Student: The target is TATA-box-binding protein from Tetranychidae: MEISQSLDYDVVNIVSLWDIGKLTVIIDNTRRKKRYNAQVIRKGGGVFLVFASGKVVATGFKSVALPGSLLQEIYPEKDVIFKRVINITAHSFLPYGFNTTALIERYQDTTYKPEIYPAVYIRLHDVTLIYYTTGSIIVTGAKEKHHIDLALSEFCSRTASIKV

The starting minibinder is: SDDEIIEIIQNKQEKFFPKFGPKANKLFGKSGGSLRSMPRSSKAFKSLRKVFNKLQEEFIENLVDLIEEDED

This is the structural model for those sequences.
Amino acid sequence: MEISQSLDYDVVNIVSLWDIGKLTVIIDNTRRKKRYNAQVIRKGGGVFLVFASGKVVATGFKSVALPGSLLQEIYPEKDVIFKRVINITAHSFLPYGFNTTALIERYQDTTYKPEIYPAVYIRLHDVTLIYYTTGSIIVTGAKEKHHIDLALSEFCSRTASIKV
Amino acid sequence: SDDEIIEIIQNKQEKFFPKFGPKANKLFGKSGGSLRSMPRSSKAFKSLRKVFNKLQEEFIENLVDLIEEDED
């Protein structure tokens, strides 16, 4: 019997790091009170934070390919170098629920403050899994998609006996 | 430094989730409901995805504001 119990999920955000080489000038056209010397570029439905060092943080995208292509359009004369994924956030849906007390007892690294947050926070394999009592699951902190796969698979397997 | 900025972005992403619950409750509270009482229908979960997307947009704008903060 194949145990492929991981839920379907949607990647809802990928934060990625790029390098385009040191910049000679960062345009300081805004107010002088900046925490960091960086340019913000909004393009393709996401945001690029471009630093004088040549490091670029791309956020608000659902892929790595699109921000890479857009960066090459913005800086056609630069070598656009992918460095790493900083974070992947995924959203999934459970068609069933759990008793929250039973769920908390299944995991040691949980946080549940229902008066503040209607969710159970679970640390799994260096990612955070957030179960909402409405059936939604958010997985974040992943640096690779297979970390999401593993977290969801373990969650489903370990909680199979407490479904309601 | 650039490493400091990246760590701040990672930390802010990790702290985004405490804001999701209260904001979602506020949105559904206008209709007299809450996240805890919301049915597990596909309509309910589509609504939750919409709330998440809206909060993601707000997070991006807050991050932009951190970098580009204008003097008042």

Tutor: Every structure and change in binding we discuss is predicted rather than measured.

Student: Binder Ile67, in the second helix, rests against target Tyr36 and Val40. Should I expect I67S to boost binding?

Tutor: No, expect little change, so the starting design remains the incumbent. The mutant has no reliable pose, which leaves serine's contacts unknown.

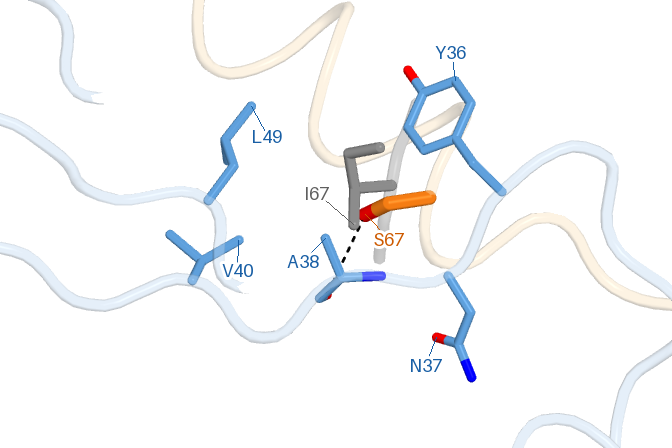
I67S near target Tyr36, Val40 and Leu49, with the old side chain gray, the new one orange and target residues blue. Here and below, any dashes link polar atoms that lie close in one sampled model; a bond that most other predictions lack is treated as absent in the text.

Student: Binder Ile9, in the first helix, meets target Val57. What happens to affinity when I9V is introduced?

Tutor: Predicted affinity holds steady, and the incumbent stays. The pose shifts, and the shorter valine only grazes target Val15. A new hydrogen bond from binder Arg36 to the backbone of target Thr133 may compensate.

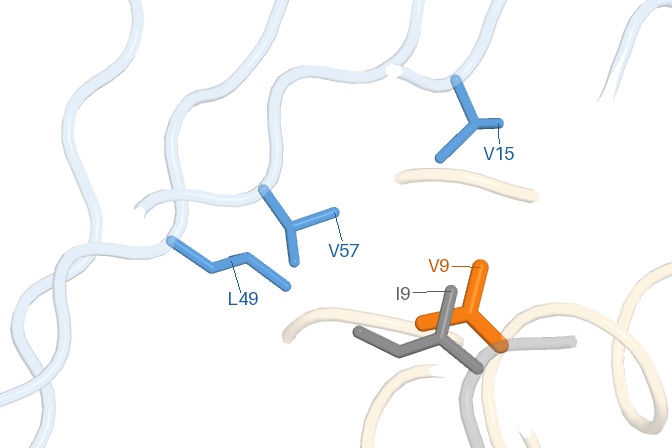
I9V near target Val15, Leu49 and Val57.

Student: Binder Leu48, in the second helix, hardly reaches target Ser136. What happens to binding in the L48Y mutant?

Tutor: It likely goes up, making this the new incumbent. Tyrosine lies against target Ser136 and hydrogen-bonds to it. Its longer, hydroxyl-tipped side chain probably suits a polar partner that leucine can neither reach well nor bond with.

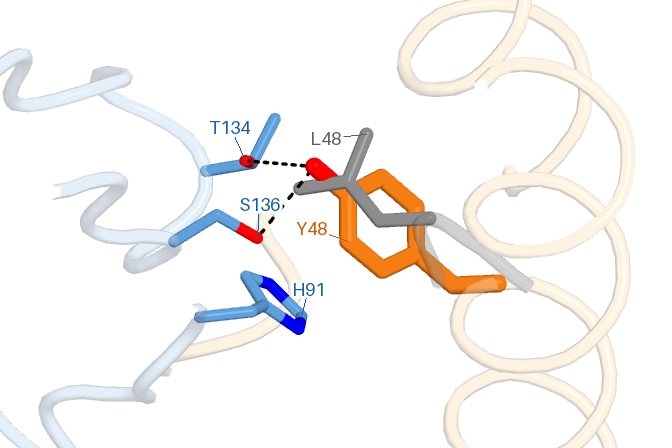
L48Y near target His91, Thr134 and Ser136.

Student: Binder loop residue Leu35 touches target Phe93 and Thr134, while binder Arg49 and Glu61 form salt bridges with target Asp10 and Arg42, respectively. What happens when the binder carries L35H+R49I+E61K?

Tutor: Binding probably deteriorates, and the pose is uncertain. Removing both charge pairs and putting lysine near an arginine could be costly, but no single replacement can be blamed.

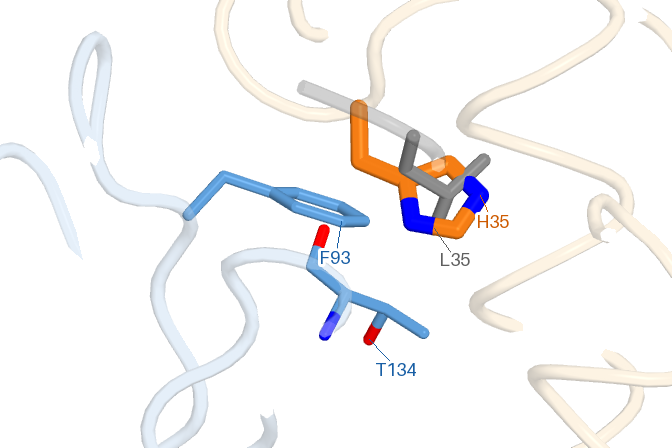
L35H near target Phe93 and Thr134.

Student: Binder Leu63, in the second helix, just brushes target Thr59. Should I expect L63N to boost binding?

Tutor: No, expect a steep decline, with no dependable pose. So faint a contact doesn't explain it. Perhaps leucine supports the binder's own fold, which polar asparagine, a poor helix former, would unsettle.

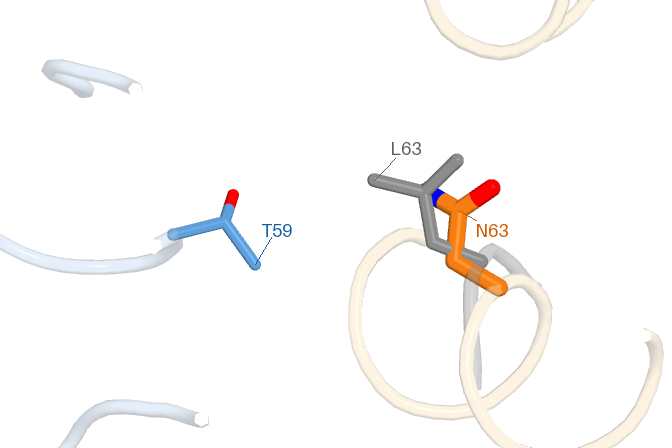
L63N near target Thr59.

Student: Binder Ile5 sits against target Tyr36 and Phe51, binder Gln10 against target Ile86, and binder Glu69 pairs with target Arg35 through backbone and charge. What does I5E+Q10Y+E69Q do to affinity?

Tutor: Predicted affinity falls, and the binder cannot be placed with confidence. A charge against aromatic rings is a plausible cost, though the other replacements may contribute.

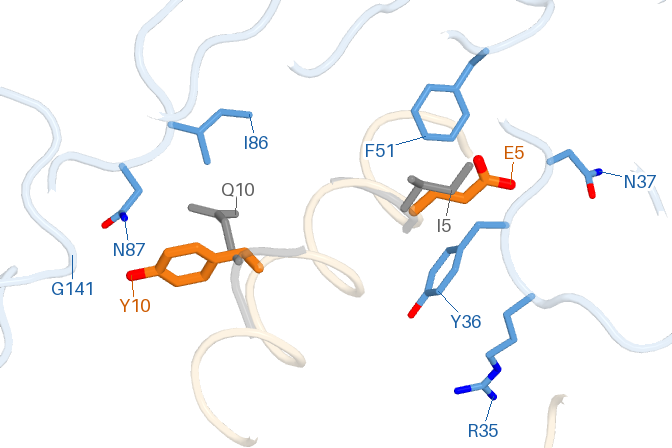
Q10Y and I5E near target Tyr36, Phe51 and Ile86.

Student: Binder Ala24 touches target Tyr132, and binder Asn25 touches target Pro118. Binder Arg36 lies along target Tyr96 and Gly97, hydrogen-bonding to target Tyr131 and Thr133. What happens to binding in the A24Y+N25I+R36F mutant?

Tutor: It likely goes down. No trustworthy pose shows why, but crowding at alanine's position or the loss of arginine's hydrogen bonds could matter.

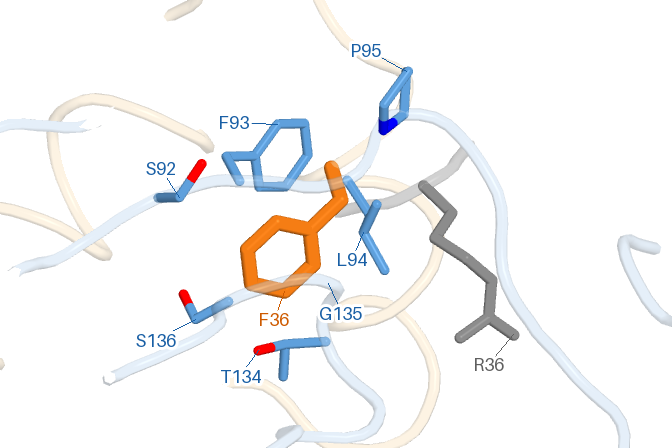
R36F laid onto the incumbent's pose, near target Phe93, Leu94 and Pro95.

Student: Binder Gln10 and Arg36 have those same partners, and binder Asp70 skims target Lys33, Lys34 and Arg35. What happens when the binder carries Q10N+R36F+D70M?

Tutor: Binding probably deteriorates, again without a clear pose. The mutant gives up an acid beside a basic target loop, which may hurt. R36F recurs, but has not appeared alone.

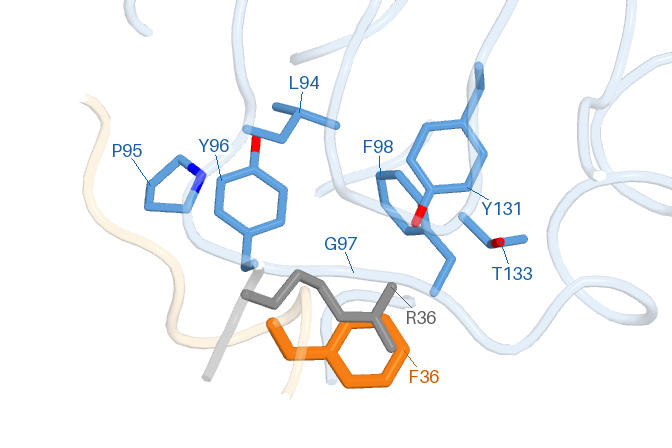
R36F laid onto the incumbent's pose, near target Tyr96, Gly97 and Tyr131.

Student: Binder Phe17 nestles among target Thr89, Ile130, Ile138 and Thr140. Binder Phe45 touches target Phe93, and binder Glu71 makes a backbone hydrogen bond with target Lys33. Should I expect F17Y+F45I+E71F to boost binding?

Tutor: No, expect a decline, with the pose unresolved. The largely nonpolar site around binder Phe17 may not welcome a hydroxyl, although that replacement is not isolated.

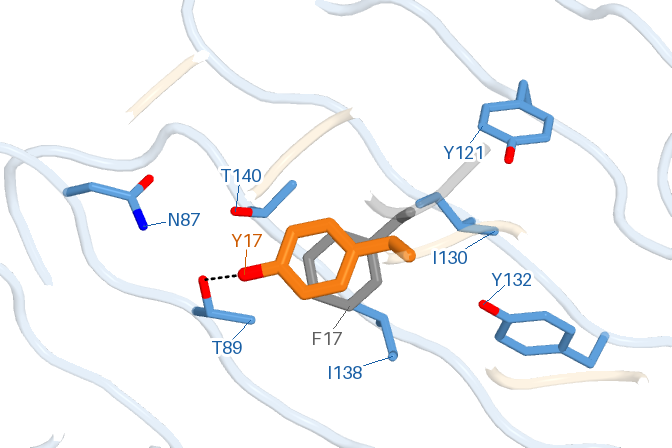
F17Y near target Thr89, Ile130, Ile138 and Thr140.

Student: Binder Leu63 brushes target Thr59, binder Ile67 now contacts target Tyr36, Leu49 and Phe51, and binder Glu68 rests on target Val40. What happens to affinity with L63V+I67V+E68N?

Tutor: Predicted affinity holds steady, so the L48Y design remains the incumbent. Binder Val67 keeps contact with target Leu49, while the other new side chains only graze the target. Valine seems tolerable at 63, perhaps because it stays hydrophobic.

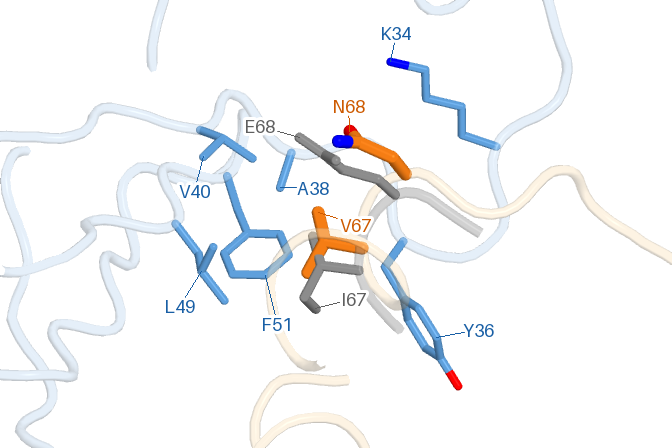
I67V and E68N near target Tyr36, Val40, Leu49 and Phe51.

Student: Binder Ile8 lightly touches target Tyr36, binder Phe45 meets target Phe93, and binder Glu69 pairs with target Arg35. What happens to binding in the I8L+F45L+E69M mutant?

Tutor: It likely stays put. Binder Leu8 remains peripheral, Leu45 has no lasting contact, and Met69 loses the salt bridge but keeps the backbone bond. Neither lost interaction appears essential here.

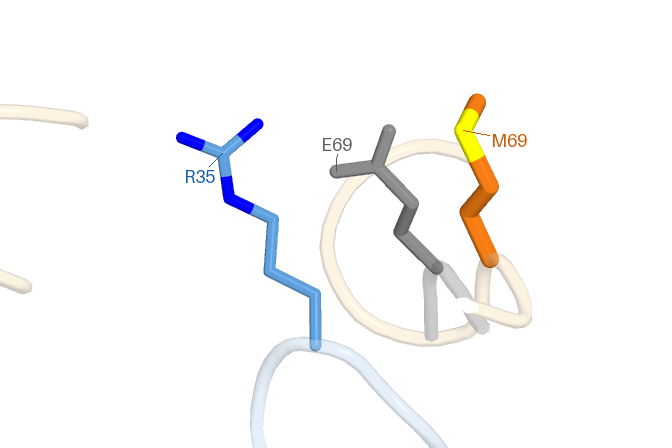
E69M near target Arg35.

Student: What happens when the binder carries E69Y alone, replacing that same partner of target Arg35?

Tutor: Binding probably stays level, and the incumbent stands. Tyrosine lies against target Lys33 and Arg35, and its backbone bonds to Lys33. This packing, plus a new salt bridge between binder Glu68 and target Arg32, may offset the lost charge pair.

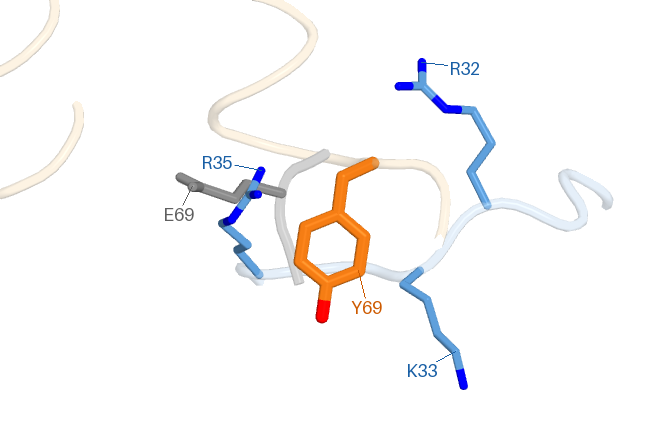
E69Y near target Arg32, Lys33 and Arg35.

Student: Binder Asp2 hydrogen-bonds to target Ser53 and forms a salt bridge with target Lys55. Binder Pro18 touches target Tyr117 and Tyr121, and binder Ile67 touches target Tyr36, Leu49 and Phe51. Should I expect D2V+P18V+I67V to boost binding?

Tutor: Yes, a large boost is likely, and this mutant becomes the incumbent. Binder Val2 meets target Phe51 and Lys55, Val18 gains a backbone hydrogen bond to target Tyr121, and Val67 settles against target Ala38, Val40 and Leu49. Binder Glu4 also gains a hydrogen bond to target Tyr36. Nonpolar packing and a backbone freed from proline's constraint may both help. I67V appeared earlier in a neutral mutant, so credit stays with the combination.

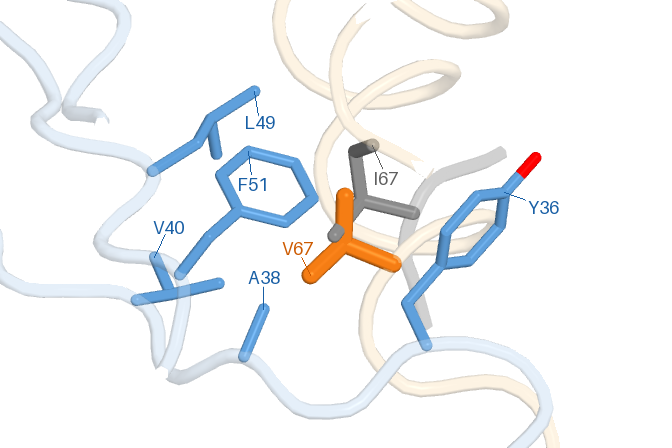
I67V near target Ala38, Val40 and Leu49.

Student: In this incumbent, binder Ile5 touches target Tyr36 and Phe51, binder Arg36 lies along target Pro95, Tyr96 and Gly97, and binder Glu68 rests on target Val40. What does I5V+R36F+E68K do to affinity?

Tutor: Predicted affinity falls. Binder Val5 keeps both aromatic partners and Phe36 spreads onto target Leu94 and Gly135, but Lys68 makes only glancing contacts. Binder Glu69 loses its hold on target Arg35, so added positive charge near that basic loop is one suspect.

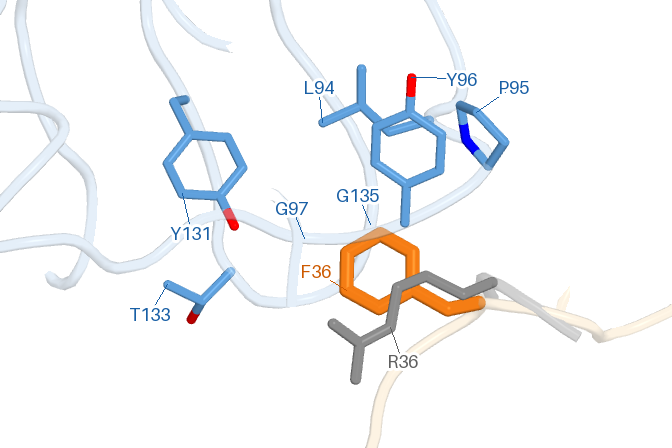
R36F near target Leu94, Tyr96, Gly97 and Gly135.

Student: Binder Phe45 and Arg49 both touch target Phe93, with the arginine also pairing with target Asp10, and binder Glu68 meets target Val40. What happens to binding in the F45W+R49N+E68F mutant?

Tutor: It likely goes down sharply. Binder Trp45 keeps its partner and Phe68 reaches target Thr30, Arg32 and Lys34, but Asn49 has no stable contact. Losing the salt bridge could contribute.

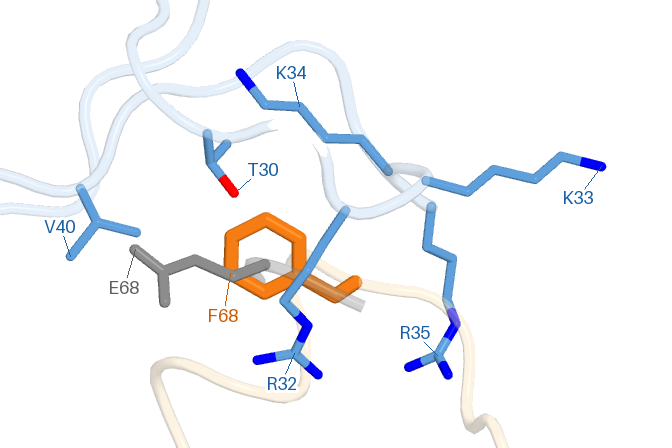
E68F near target Thr30, Arg32, Lys34 and Val40.

Student: What happens when the binder carries only E68F, at that contact with target Val40?

Tutor: Binding probably deteriorates, though less severely. Phenylalanine makes the same broad contacts, yet binder Glu69 loses its backbone bond with target Arg35, and binder Leu66 leaves target Tyr36. The ring may disturb how the binder's tail sits, so more contact need not help. The milder drop suggests that F45W, R49N or both added to the previous loss.

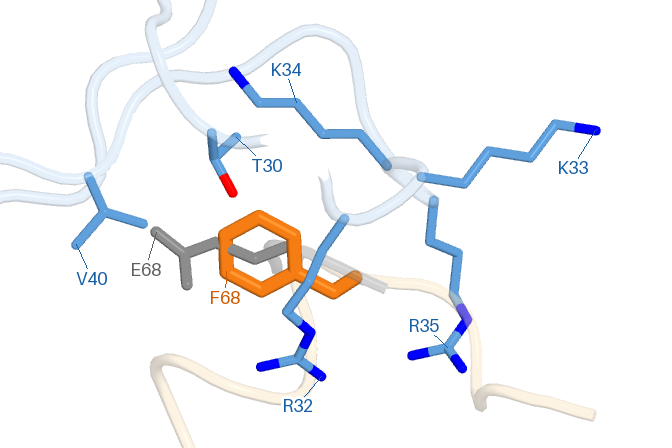
E68F near target Arg32, Lys34, Arg35 and Val40.

Student: Binder Arg36 lies along target Pro95, Tyr96 and Gly97. Binder Gln56 skims target Val12, Asn13 and Thr89, and binder Glu71 holds target Lys33. Should I expect R36F+Q56L+E71N to boost binding?

Tutor: Yes, a boost is likely, giving a new incumbent. Binder Phe36 adds target Leu94 and Gly135 to its partners, Leu56 sits firmly on target Val12 and Asn13, and Asn71 keeps the backbone bond while also touching target Arg35. Better nonpolar coverage is a reasonable explanation. R36F also appears in losing mutants, however, so its own effect is unresolved.

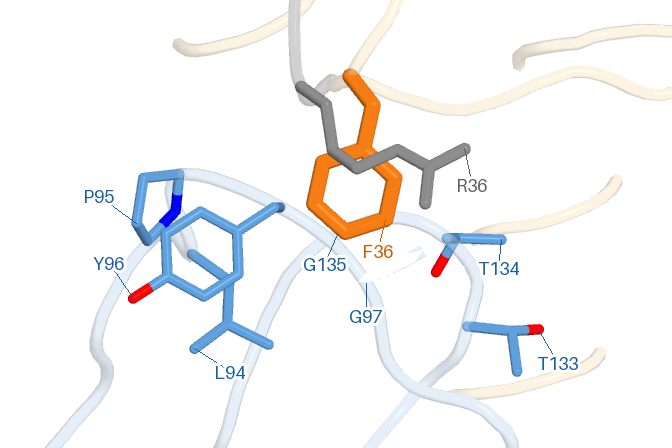
R36F near target Leu94, Pro95, Tyr96 and Gly135.

Student: Binder Phe20 touches target Tyr132 and Ile138, binder Phe28 touches target Thr134, and binder Val67 touches target Ala38, Val40 and Leu49. What happens to affinity when F20E+F28Q+V67H is introduced?

Tutor: Predicted affinity falls steeply, and no convincing pose emerges. Each replacement makes a hydrophobic contact polar, which probably costs packing and may weaken the fold.

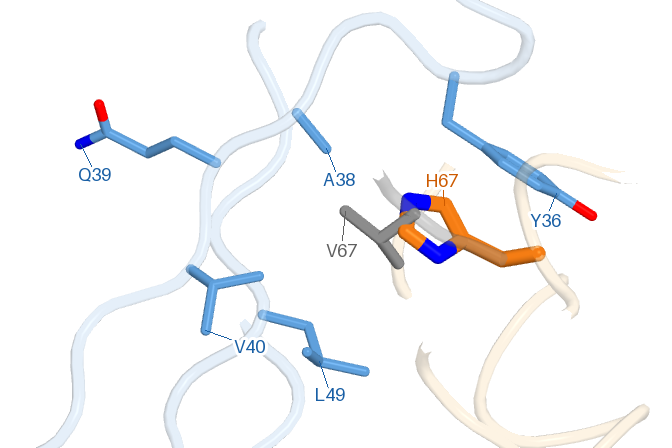
V67H laid onto the incumbent's pose, near target Ala38, Val40 and Leu49.

Student: Binder Phe17 sits among target Thr89, Ile130, Ile138 and Thr140, binder Glu68 meets target Val40, and binder Glu69 pairs with target Arg35. What happens to binding in the F17V+E68W+E69W mutant?

Tutor: It likely goes down a long way. Binder Val17 keeps the isoleucines but loses both threonines, Trp68 scarcely reaches target Ala38, and Trp69 finds no regular partner. An underfilled site and a bulky, less acidic tail could both be responsible.

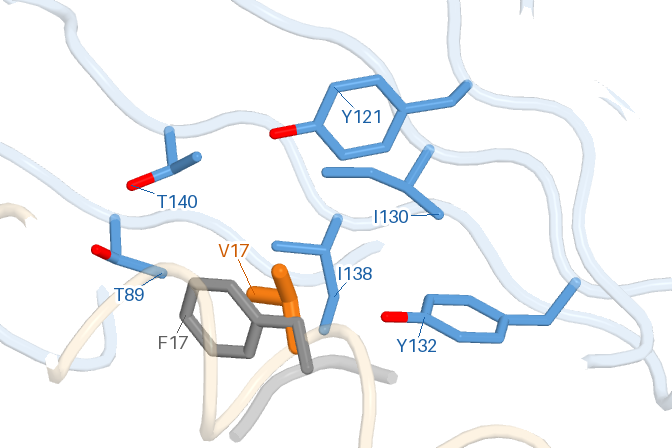
F17V near target Thr89, Ile130, Ile138 and Thr140.

Student: Which design comes out best?

Tutor: The incumbent carrying D2V+P18V+R36F+L48Y+Q56L+I67V+E71N. It is predicted to bind far better than the start, with a confidently modelled interface: SVDEIIEIIQNKQEKFFVKFGPKANKLFGKSGGSLFSMPRSSKAFKSYRKVFNKLLEEFIENLVDLVEEDND

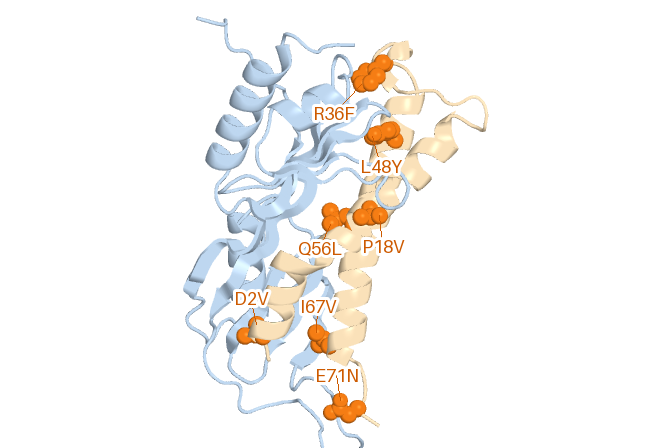
The final complex, with the target pale blue, the binder pale orange and side chains that differ from the start as orange spheres.

Student: What does this target want from a binder?

Tutor: The predictions favor hydrophobic side chains along its strands. Binder Val2 and Ile5 cover target Phe51, binder Phe17 and Phe20 surround target Ile138, binder Phe52 and Leu56 meet target Val12, and binder Val67 meets target Val40 and Leu49. Binder Leu35 and Phe36 cover the stretch from target Phe93 to Gly97, and binder Val18 bonds through its backbone to target Tyr121. Much of this evidence comes from combined replacements.

The clearest single gain is tyrosine at binder position 48, hydrogen-bonding to target Ser136. The best design also keeps binder Arg49 opposite target Asp10, binder Glu61 opposite target Arg42, and an acidic tail beside target Arg32 and Arg35, although binder position 69 tolerates uncharged side chains.

The predictions argue against asparagine at binder position 63 and phenylalanine at 68. More tentatively, they discourage shrinking binder Phe17, removing binder Arg49, adding positive charge near the target's basic loop, or making several hydrophobic contacts polar at once.